The target is restriction endonuclease subunit S from Thiolapillus sp., possibly just one domain of it. Every structure and outcome here is computed, and none is measured.

Target sequence: LSCPEAPMEIFATSPNRFTSHAPASRNSGKRRRGVVSPSAGAWEVKRLGEVADVVAAGDLNVDDYSTERTDKYIFPIYSNSVAKKGLYGFCATPKYKENSVTVTARGTLGVAFHRNCNFAAIGRLLVISNLNVVNPYFLQEIWNHSVQLPLEDGGIPQLTAVKAKPAKVAFPRNTHEQQKIAHCLSSLDEVIGLESHKLDALKNLKKGLMQQLFPQEVA

Starting design: MTFEELFEEILNATSDNPEDYKKLFKKFKKEYRKLSSKALKRFLKKNGLSEDSIKFMIAMIDKKLDKLR

This is the structural model for those sequences.
Amino acid sequence: LSCPEAPMEIFATSPNRFTSHAPASRNSGKRRRGVVSPSAGAWEVKRLGEVADVVAAGDLNVDDYSTERTDKYIFPIYSNSVAKKGLYGFCATPKYKENSVTVTARGTLGVAFHRNCNFAAIGRLLVISNLNVVNPYFLQEIWNHSVQLPLEDGGIPQLTAVKAKPAKVAFPRNTHEQQKIAHCLSSLDEVIGLESHKLDALKNLKKGLMQQLFPQEVA
Amino acid sequence: MTFEELFEEILNATSDNPEDYKKLFKKFKKEYRKLSSKALKRFLKKNGLSEDSIKFMIAMIDKKLDKLR
């Protein structure tokens, strides 16, 4: 149900450069002055609007919409639902680029999803794009882990781009550190998704066996 | 396979086969849960992760491993 055209680029930006066996690290010790500073930290905090473009998606284009993926309608349309990560349908002409992060703006507010293909979005879904200092998958994880929305009695009916842009996002200054974290966490998410698909696959196999044992019209 | 080797393979994972990841992560879950908090933090620091990154990664790994059967 996710877009298959781009998933692999999300996990890695380059060949693996991490070496597990570097036992001969040089302990020169002469220039360790910048290694640790209580005020500098390895992470920084920025407002979302300082590190990304944030826009609210418009309405469904009924002329570019299919409930099913077809040869013409290959790109997902996402909405504010958390179920199925918001998948609403498919379009031929996506407005937003892969490696954006969407944030739910209605219903269950503030849920981030990294988008691994070009897509359309509807229902004022927030689209976070043009990320150049924050890894998009890392952003999904840190947003869902730590960002708190200002909810009061009486509620906020919608999370707008104006309200999302000042949200503080913390991330490693070192982009390679972000990449290591994102790769580990996305690999875990992939395995978790496989476990879910395993159950669905067993259900589909059982269904097919019943059709073989009790032949009926196939829709 | 040691925890360090498993973690390095996860960071280096280039396989297109999800079943390879599944086997790797089941072993990873078992070894991860054997480690004390101090040992885990020391290991992640050796892998070039800062203190804030270690805290975040542990929190997220714990959360996700609870979902993995």

The 69-residue minibinder lies along the target helix running through E177 to K198. Binder F25, M57 and M60 cover its nonpolar residues, while F56 nestles among target W43, F138, I142 and I181. Binder S50 and S53 hydrogen-bond to target E177, and K64 forms salt bridges with target E141 and D189. This design is the first lead.

Binder L11, in helix 1, rests on target K180, and its backbone hydrogen-bonds to H183. Can L11Y be regarded as beneficial?

Prediction: No, it is detrimental. The binder shifts, and tyrosine loses both contacts, only grazing target P7. The ring may be too bulky here.

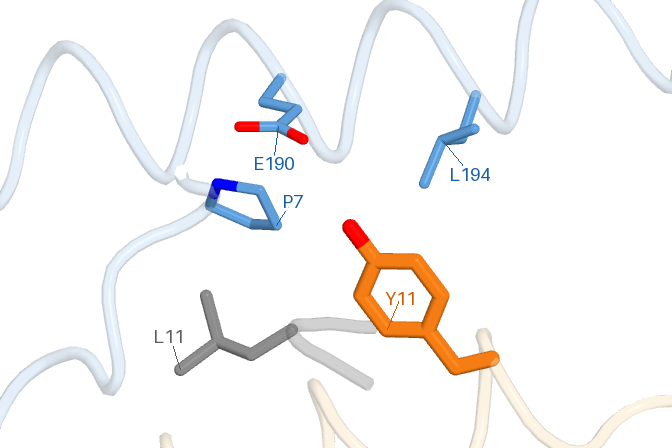
L11Y near target P7, E190 and L194, with the old side chain gray, the new one orange and target residues blue. Here and below, any dashes link polar atoms that lie close in one sampled model; the discussion ignores those that don't recur across predictions.

Binder D16 has no steady target contact, while S53 hydrogen-bonds to target W43 and E177. What is the likely effect of D16E+S53Q?

Prediction: Likely a large loss in binding. No reliable placement emerges. Glutamine may overfill serine's niche, though neither replacement is tried alone.

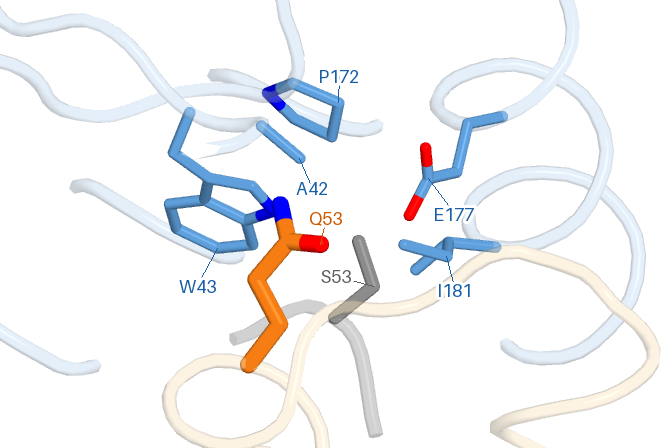
S53Q overlaid on the earlier pose, near target W43, E177 and I181.

Binder P18, in helix 2, leans on target L194. Does P18V improve on the current lead?

Prediction: Yes, an improvement. Valine only brushes target L194, but binder L11 gains packing against target H183 and C184, so the benefit may be indirect. P18V is carried forward.

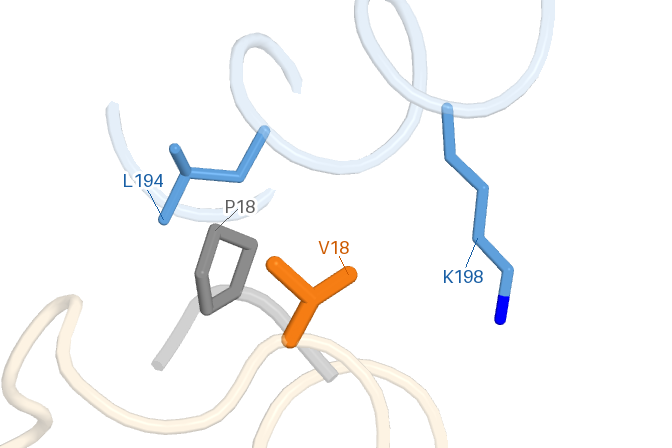
P18V beside target L194 and K198.

In the current lead, binder I10 sits against target S187 and L188. Would I10L bind more weakly or more strongly?

Prediction: Much more weakly, most likely. The binder moves, and leucine meets target V191 instead. The two side chains are equal in size, which suggests that branching matters.

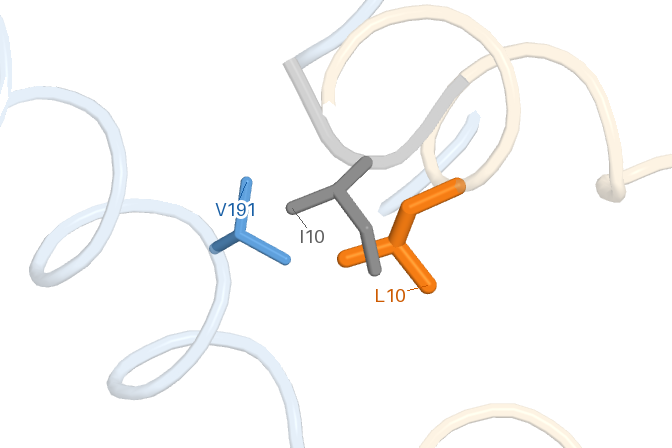
I10L beside target V191.

Binder F7, also in helix 1, touches target F18 and C184. What would you expect from F7Y?

Prediction: Expect weaker binding. In a shifted pose, tyrosine meets target M210 and F214 and hydrogen-bonds to the P215 backbone, while binder L11 loses its bond to target H183. The added hydroxyl may favor an arrangement that costs more than it gains.

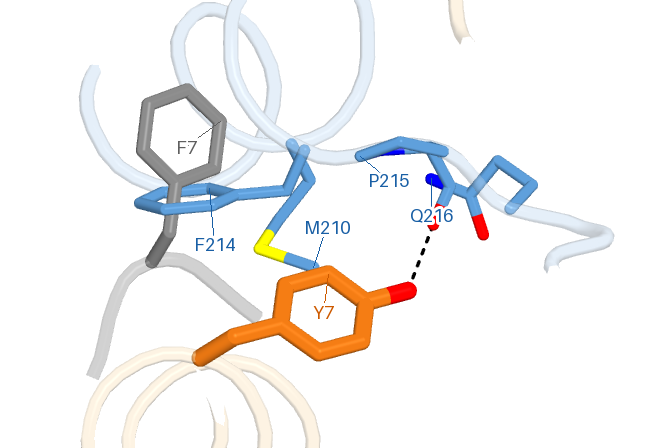
F7Y near target M210, F214 and P215.

Binder Y21 covers target V191 and L194, and F25 covers target L188, V191 and I192. Is Y21L+F25Y beneficial?

Prediction: No, it is detrimental. The binder shifts, leucine scarcely reaches the old partners, and Y25 keeps only target V191. Thinner coverage of this nonpolar patch is a plausible cause, but either replacement could be responsible.

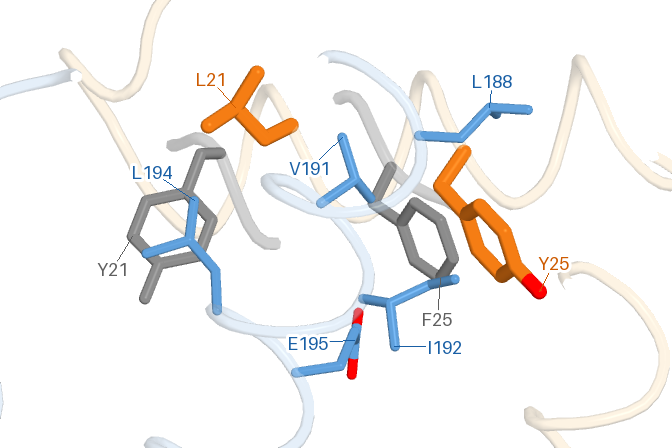
Y21L+F25Y near target L188, V191, I192 and L194.

Binder V18 just grazes target L194. What is V18Y likely to do?

Prediction: Likely a loss in binding. Tyrosine packs against target L194 and hydrogen-bonds to E195, but the pose moves and binder Y21 loses target L194. The large ring may displace its neighbor.

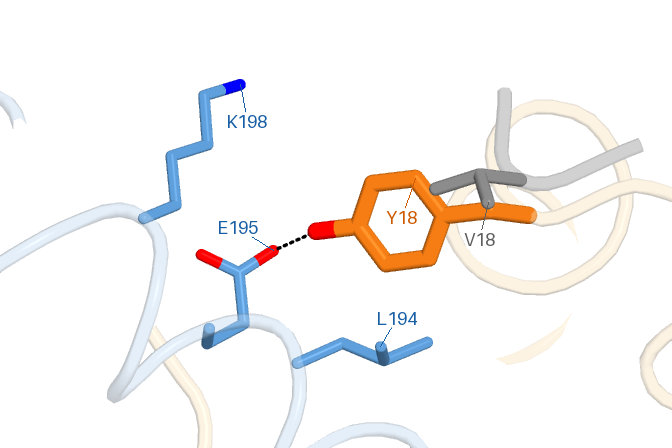
V18Y near target L194, E195 and K198.

Binder Y21 lies against target V191 and L194. Is Y21W an improvement on the current lead?

Prediction: No, a step backward. Tryptophan keeps both partners and adds target E190, so the contacts do not explain the loss.

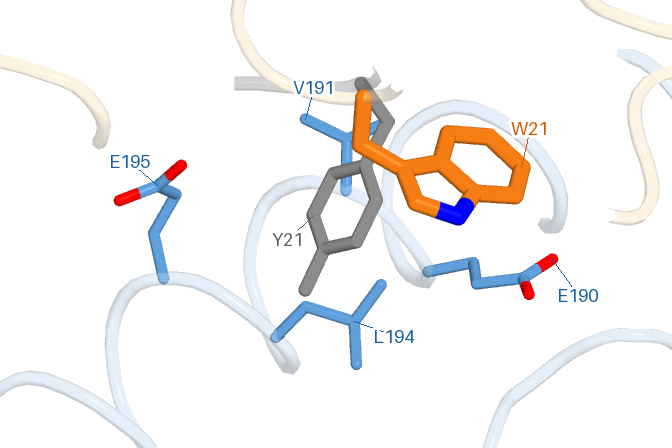
Y21W near target E190, V191 and L194.

Binder K22 touches target E195 and sits near the like-charged K198, while M57, in helix 4, rests on target I181 and C184. Would K22R+M57W bind more weakly or more strongly?

Prediction: More strongly, most likely. Arginine meets target V191, still near K198, and tryptophan keeps methionine's partners, perhaps covering them more fully. As the binder resettles, its V18 gains target E190 and V191, and I10 takes over from L11 the backbone bond to target H183. The credit cannot be divided, and both replacements join the current lead.

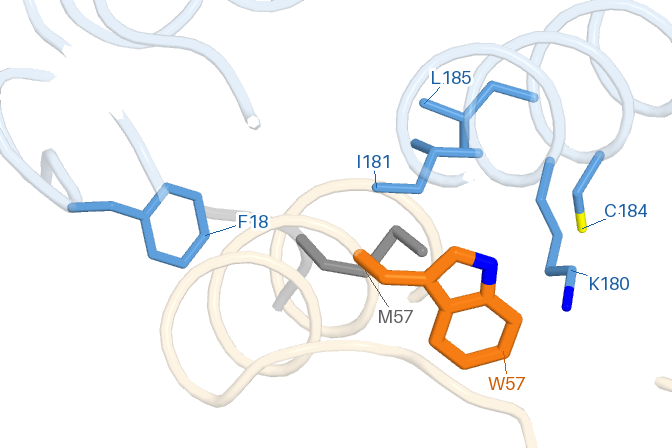
M57W near target I181, C184 and L185.

Binder F7 now lacks a steady target contact, and L11 rests on target K180. What would you expect from F7W+L11Y?

Prediction: Expect much weaker binding. The binder docks differently, with W7 on target M210, L213 and F214, and the Y11 backbone bonded to target K206. As before, larger side chains here seem to unsettle helix 1.

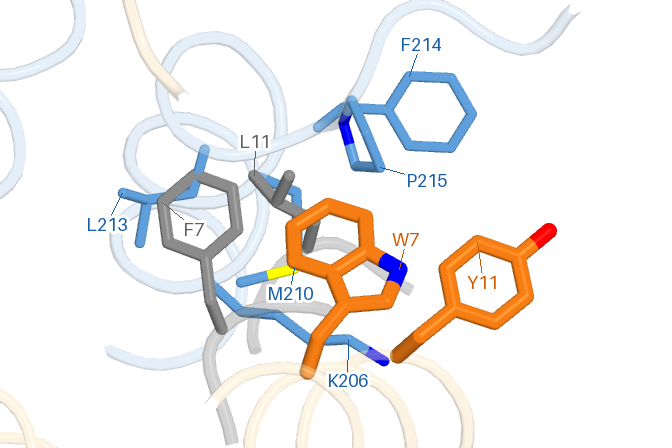
F7W+L11Y near target K206, M210, L213 and F214.

Binder Y21 now touches target S187, and R69 makes a backbone hydrogen bond with target E195. Does Y21M+R69K help engage the target?

Prediction: No, it is inconsequential. Methionine skims target S187 and V191, and lysine finds no steady partner. In the shifted pose, binder A13 gains a backbone bond to target H183, which may offset the losses.

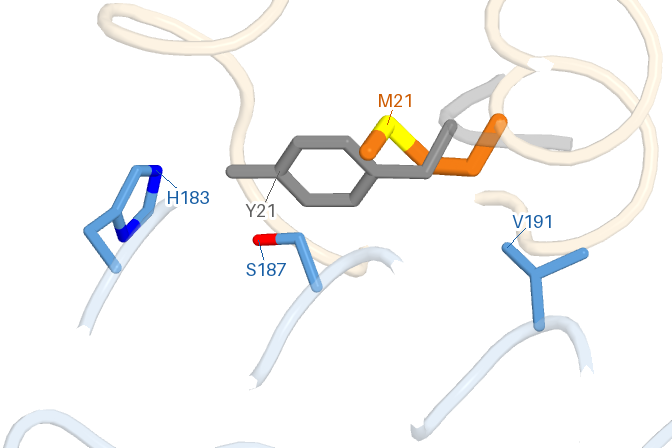
Y21M near target H183, S187 and V191.

Binder L11 contacts target K180, and W57 covers target I181 and C184. What is the likely effect of L11Y+W57I?

Prediction: Likely a large loss in binding. Isoleucine keeps both partners and adds target L185, but tyrosine hardly reaches target S187. The binder shifts, losing its I10 bond to target H183 and its V18 contacts with target E190 and V191. This pair alone cannot show which replacement matters more.

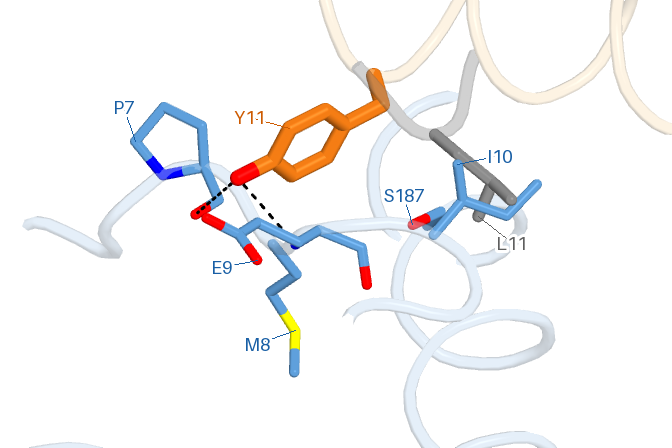
L11Y near target P7 and S187.

Binder D52, in helix 4, lies against target W43. Does D52A improve on the current lead?

Prediction: No, the two are roughly equal. Alanine still touches target W43 despite a shift in pose, suggesting that this contact needs no charge.

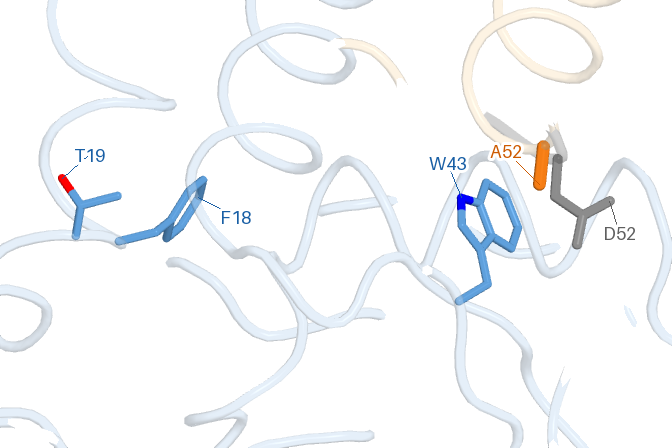
D52A near target F18, T19 and W43.

Binder W57 rests on target I181 and C184. Would W57I alone bind more weakly or more strongly?

Prediction: Much more weakly, most likely. Isoleucine keeps only target I181, and binder I10 and V18 lose the same contacts as with L11Y+W57I. A short, branched side chain probably cannot replace the broad ring. This supports tryptophan's role in the current lead, although it does not compare it directly with methionine.

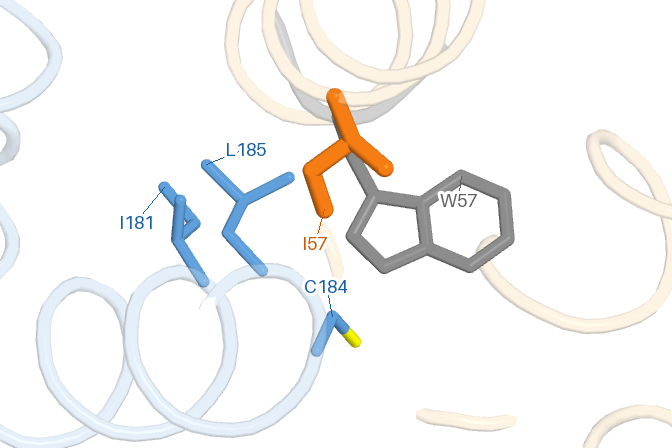
W57I near target I181, C184 and L185.

Binder K55 only brushes target F18. What would you expect from K55E?

Prediction: Expect roughly unchanged binding. The pose shifts and glutamate has no steady partner. The position is probably too peripheral for its charge to matter.

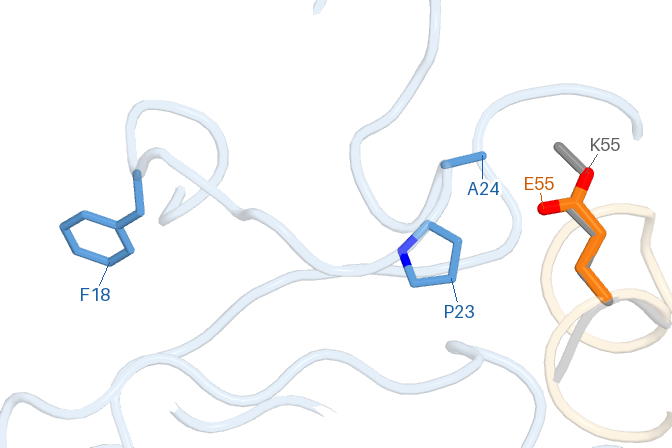
K55E near target F18, P23 and A24.

The best design overall carries P18V+K22R+M57W. It is predicted to bind far better than the starting design, with a confidently modelled interface.

Final design: MTFEELFEEILNATSDNVEDYRKLFKKFKKEYRKLSSKALKRFLKKNGLSEDSIKFWIAMIDKKLDKLR

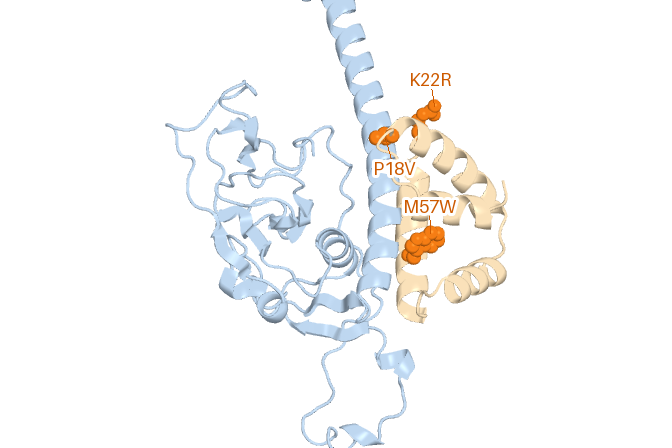
The final complex, with the target pale blue, the binder pale orange and side chains that differ from the start as orange spheres.

For this target, the predictions favor nonpolar coverage of its helix: tryptophan at binder position 57 over target I181 and C184, compact valine at 18 by target V191 and L194, and isoleucine at 10 and leucine at 11 near target H183 and K180. They also favor keeping binder F25 on target L188 and a small hydrogen-bonding serine at 53 by target W43 and E177, though both are changed only in pairs. Binder F56 in its hydrophobic pocket, S50 at target E177 and K64 between target E141 and D189 also carry the modelled interface, but are never varied.

Binder positions 52 and 55 appear tolerant. The predictions argue against tyrosine at 7, 11 or 18, leucine at 10, tryptophan at 21 and isoleucine at 57. Several of these make new contacts yet fare worse, so judge each replacement by how the whole binder sits.